# Substitutions in a nanobody directed at a PqqD family protein

Target, a PqqD family protein from unclassified Bacteroidota (possibly a single domain): MIDSNLILHKNPYIVSKVIDNDYLLIPIVEETMDMNNIFGISDVGAFIWDNIDGNTSINEIINKVISEYEIDEDIASLDVNEFIKDCFSQNLLNEVSVE

Starting nanobody: EVQLLESGGGLVQAGDSLRLSCAASGRTSGINAMGWFRQAPGKEREFVAAISRSGGRTYYADSVKGRFTISRDNAKNTVYLQMNSLKPEDTAIYYCAAQRLMGDLGATEEEDYDYWGQGTQVTVSS

The site combined a helical face of the target (including D43, V44, I75, D79, E82, F83 and D86) with strands and loops spanning D20 to L25 and I38 to S42. All three binder CDRs contacted it. Structures and effects on binding were computed predictions, not measurements.

Numbering is sequential along each chain, without an antibody scheme. Each mutant was made from, and compared with, the template, meaning the best design up to that point.

## CDR1 and CDR3 on the helical face

S to N at position 29 in CDR1 gave a predicted gain. Both residues formed backbone hydrogen bonds with target D43 and V44, but asparagine also packed against V44, probably thanks to its longer side chain. This mutant became the template.

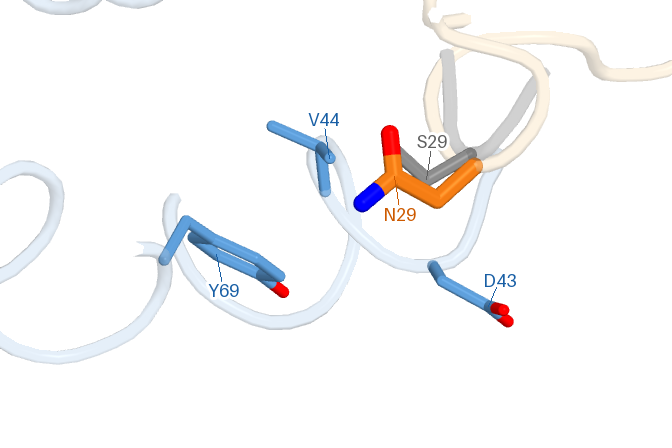
S to N at position 29 near target D43, V44 and Y69, with the old side chain gray, the new one orange and target residues blue. These views use one predicted model apiece and draw its polar contacts as dashes; the text follows the consensus of the predictions, so the two can differ.

Combining R to I at position 27 with L to Y at position 101 produced a large predicted loss. The mutant could not be placed reliably on the target. In the template, binder R27 formed a salt bridge with target D79, and binder L101 in CDR3 rested against target V44, D79 and F83. Lost charge, added bulk or both could have been responsible.

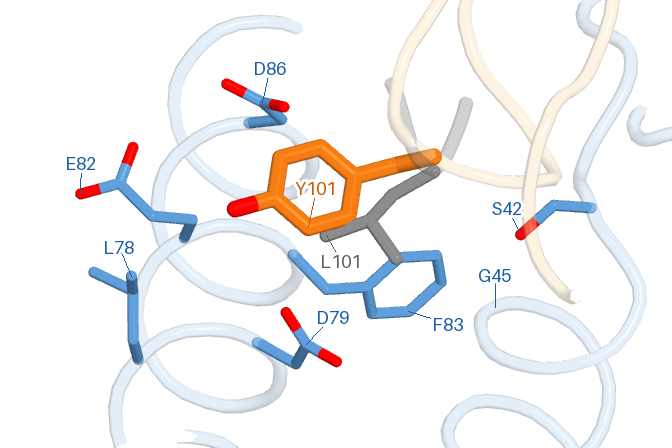
L to Y at position 101, overlaid on the earlier pose, with target S42, D79, E82 and F83.

With G to A at position 56 and M to D at position 102, predicted affinity fell steeply, and the binding geometry was again uncertain. Binder G56 had only grazed target D22, whereas binder M102 lay among target F39, I41, F83, D86, C87 and L92. A carboxylate would suit that largely hydrophobic pocket poorly, although neither substitution was tested alone.

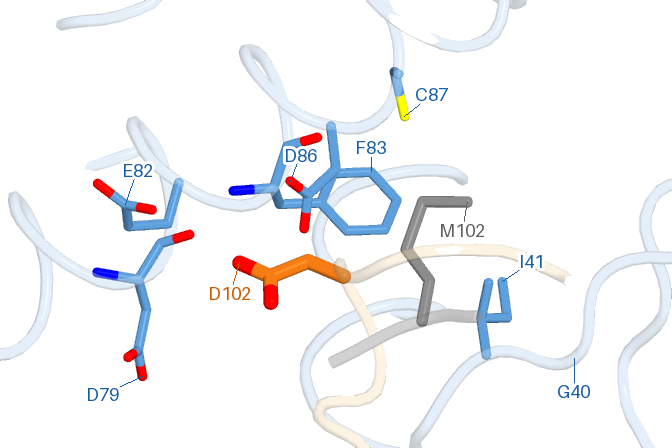
M to D at position 102, overlaid on the earlier pose, with target I41, F83, D86 and C87.

## The strands and their junction with the helices

R to N at position 57 together with Y to F at position 59, both in CDR2, left the score essentially unchanged. A hydrogen bond replaced the salt bridge from position 57 to target D22, and position 59 lost a marginal contact with target I38. The template was retained.

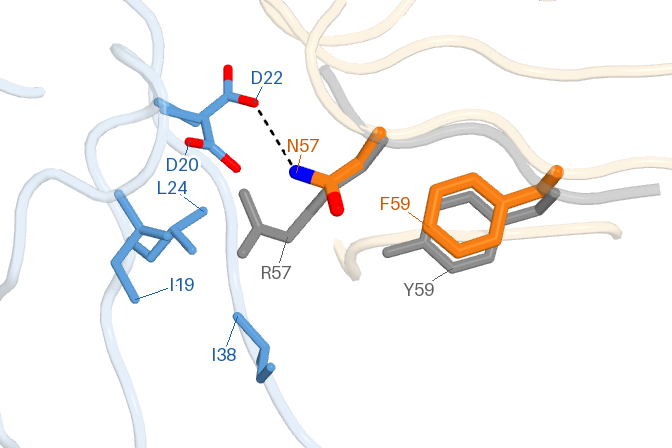
R to N at position 57 and Y to F at position 59, with target D22, L24 and I38.

L to R at position 101 was predicted to weaken binding greatly. Arginine formed salt bridges with target E82 and D86 but gave up packing on V44 and D79 and one hydrogen bond to S42. Neighbouring binder R100 also lost its salt bridge with target D79. The new charge pairs apparently could not compensate for leucine's close fit.

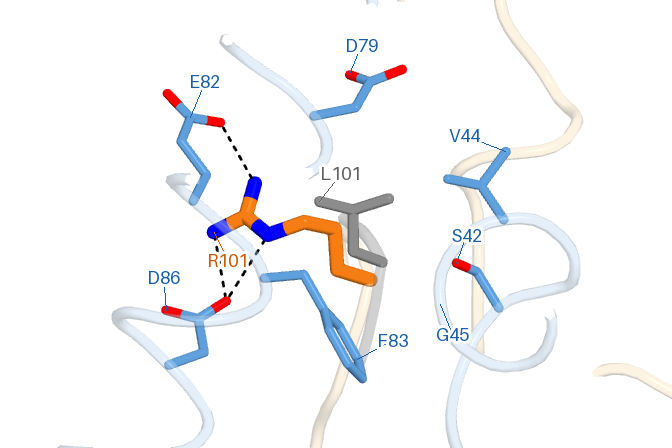
L to R at position 101, with target S42, V44, D79, E82 and D86.

N to Y at position 32 in CDR1 was neutral by the score and was not adopted. Tyrosine still packed on target G40 and I41, but lacked asparagine's hydrogen bonds to their backbone and its contact with S42. The ring's broader surface may have offset these losses.

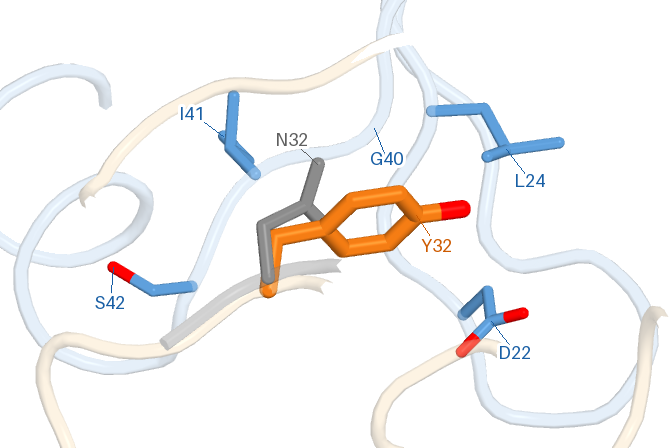
N to Y at position 32, with target G40, I41 and S42.

## CDR2 between D22 and D43

On substitution of S to R at position 54, the modelled interface improved. Serine's side chain had hydrogen-bonded to target D20 and D22. Arginine gave up those bonds but kept the backbone bond to D22, packed on N21 and D22, and reached D43 to form a salt bridge. A long, positive side chain appeared to suit this acidic patch, and the mutant became the template.

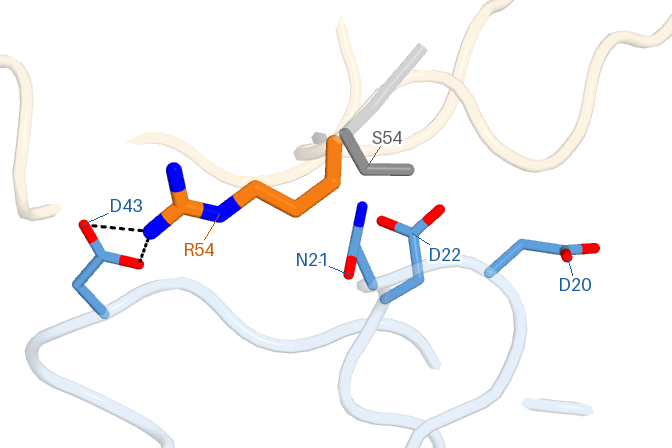
S to R at position 54, with target D20, N21, D22 and D43.

R to K at position 54 made little predicted difference. Lysine reproduced the same contacts, including the salt bridge with target D43, suggesting that either basic residue would serve. Arginine was kept.

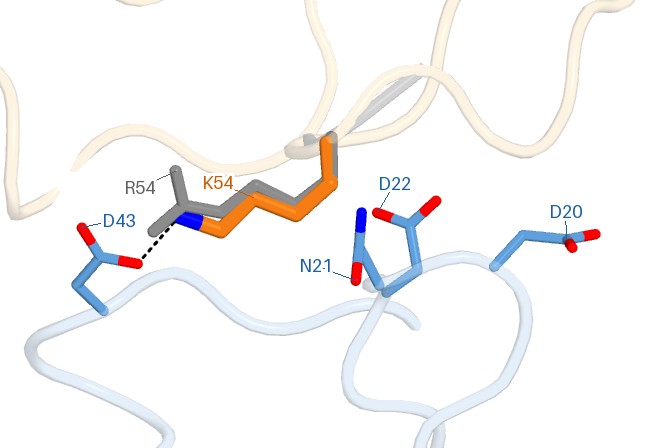
R to K at position 54, with target N21, D22 and D43.

## CDR1 beside D79 and S42

The mutant with R to K at position 27 was inferior by the score. Lysine preserved both the packing on target I75 and the salt bridge with D79, so the contacts did not explain the loss. Arginine's flat guanidinium group may pair better with this carboxylate.

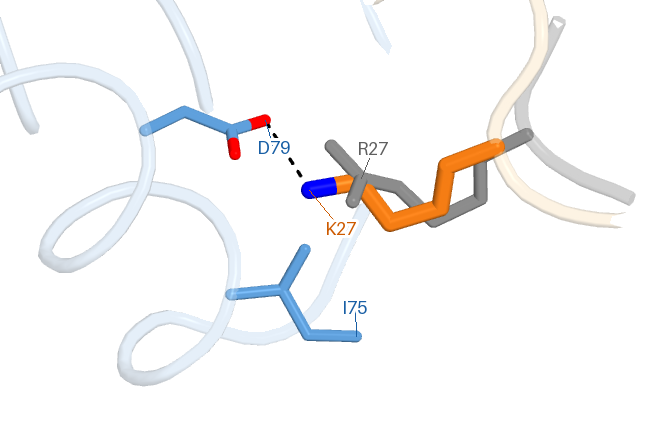
R to K at position 27, with target I75 and D79.

R to Y at position 27 resulted in a predicted loss. Tyrosine packed against target V44, I71, I75 and D79, but offered D79 a hydrogen bond in place of the salt bridge. Binder N29 and L101 both lost their packing on target V44. Together with the lysine result, this suggested a preference for arginine itself.

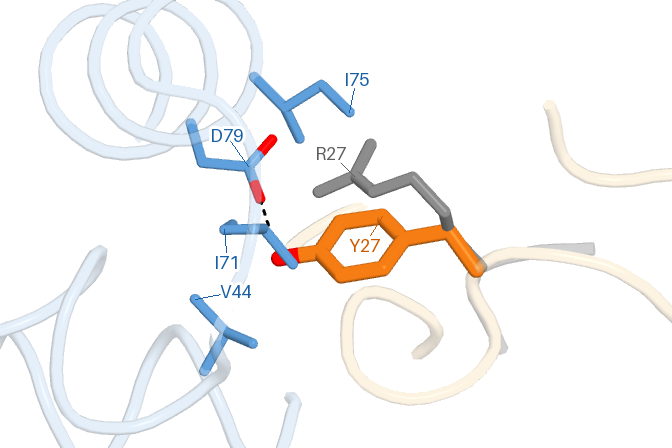
R to Y at position 27, with target V44, I71, I75 and D79.

After I to Y at position 31, the modelled interface deteriorated. Both residues made only glancing contact with target S42, leaving the cause unclear. An effect on the shape of CDR1 was possible.

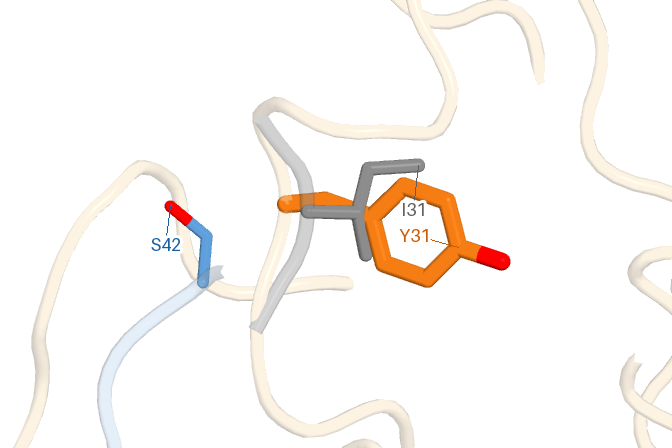
I to Y at position 31, with target S42.

## CDR2 and CDR3 along the strands and helices

Y to L at position 59 had no appreciable effect on predicted affinity and was not carried forward. The faint contact with target I38 disappeared, as it had with phenylalanine, consistent with a peripheral position.

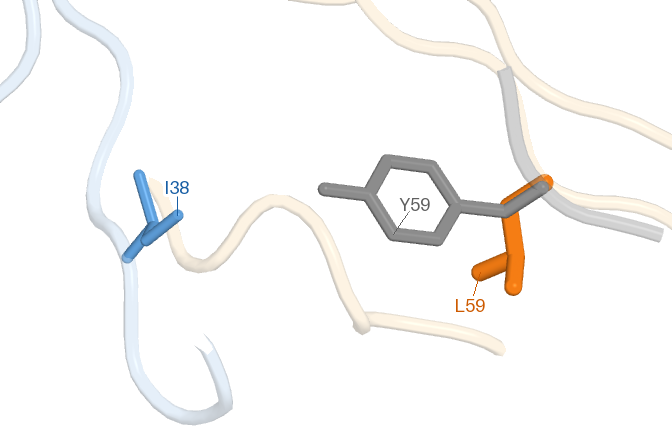
Y to L at position 59, with target I38.

R to T at position 53 scored about level with the template, which was kept. Threonine preserved the backbone hydrogen bond to target D22 but lost the salt bridge with D43. Binder R54 also paired with that aspartate, perhaps making R53 redundant.

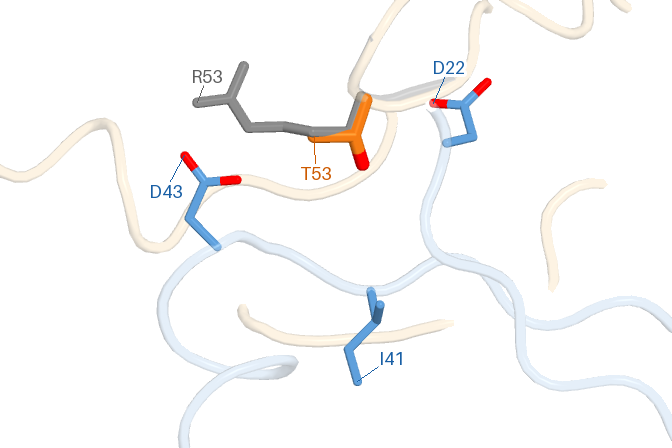
R to T at position 53, with target D22, I41 and D43.

For L to I at position 101, predicted affinity fell sharply. Isoleucine kept the hydrogen bonds to target S42 and the packing on D79 and F83, but no longer touched V44 or E82. As in the L to R mutant, binder R100 lost its salt bridge with target D79. Because the two residues are isomers, the result pointed to shape: isoleucine branches closer to the backbone.

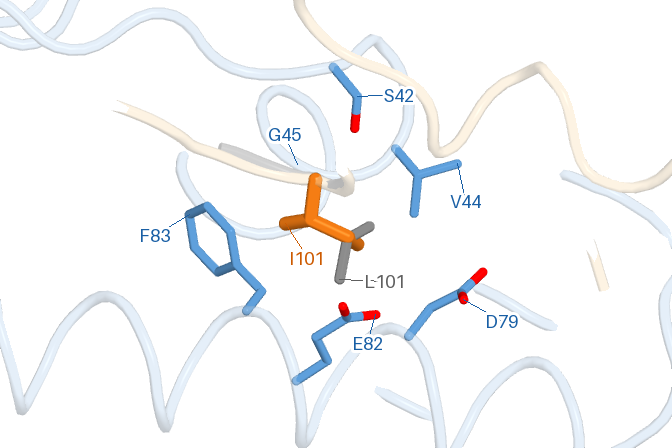
L to I at position 101, with target S42, V44, D79, E82 and F83.

R to Q at position 54, paired with Y to D at position 59, was predicted to weaken binding. Glutamine kept the contacts with target N21 and D22 but lacked the salt bridge with D43, while aspartate made no lasting contact. Both substitutions made the binder less positive against an acidic target, and their effects could not be separated.

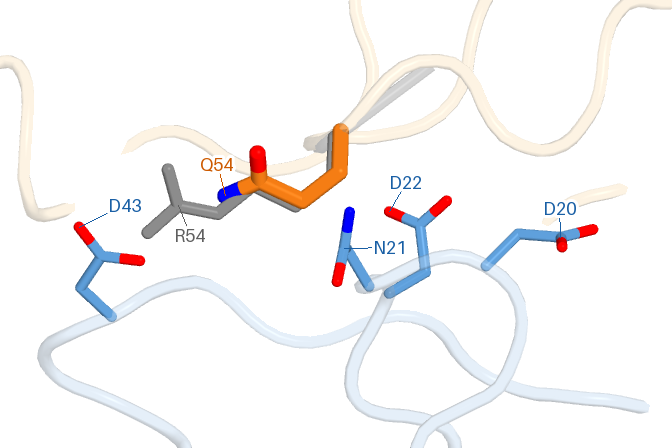
R to Q at position 54, with target N21, D22 and D43.

L to Y at position 105 in CDR3 brought neither a predicted gain nor a loss, and leucine was retained. Tyrosine kept the backbone bond to target I38, exchanged packing on F39 and G40 for D22 and L24, and hydrogen-bonded to D22. Binder N29 and N32 lost some contacts, which may have cancelled any benefit.

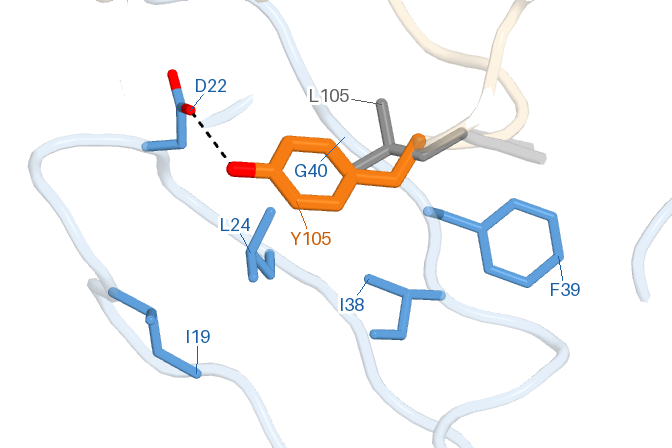
L to Y at position 105, with target D22, L24, I38, F39 and G40.

## CDR1 along G40 to V44

With G to L at position 30 and N to Y at position 32, predicted affinity rose. Glycine had scarcely met the target, whereas leucine packed on target V44 and formed a backbone hydrogen bond to S42. Tyrosine lay against target G40, I41 and S42 without asparagine's hydrogen bonds. Its neutral result on an earlier template suggested a role for leucine, but leucine was never tested alone. Both substitutions were carried forward.

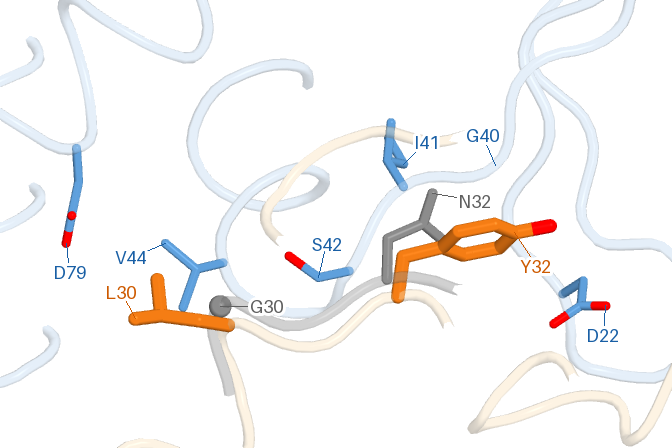
G to L at position 30 and N to Y at position 32, with target G40, I41, S42 and V44.

## The complete interface

That mutant was the best overall. It carried N29, L30, Y32 and R54, was far superior to the starting nanobody by the score, and had a confidently modelled interface.

Final nanobody: EVQLLESGGGLVQAGDSLRLSCAASGRTNLIYAMGWFRQAPGKEREFVAAISRRGGRTYYADSVKGRFTISRDNAKNTVYLQMNSLKPEDTAIYYCAAQRLMGDLGATEEEDYDYWGQGTQVTVSS

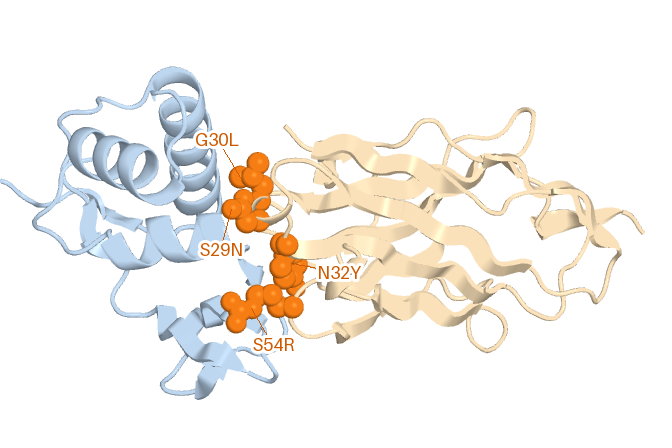
The final complex, with the target pale blue, the binder pale orange and the side chains that differ from the start as orange spheres.

The predictions favored a hydrophobic CDR3 anchor: binder L101 against target V44 and F83, and binder M102 in the pocket formed by target F39, I41, F83, C87 and L92. Backbone hydrogen bonds from binder positions 29, 30, 101 and 103 secured the target's G40 to V44 segment, where added CDR1 packing on V44 accompanied predicted gains. Basic residues met the surrounding target carboxylates, with binder R27 at D79, binder R100 at D79 and E82, and binder R54 or K54 at D43.

Binder positions 32, 53, 57, 59 and 105 tolerated some variation. The predictions disfavored replacing L101, even with isoleucine, exchanging R27 for lysine or tyrosine, and placing tyrosine at position 31. On the evidence of double mutants only, they also argued against an acidic residue at position 102 and against making CDR2 substantially less positive.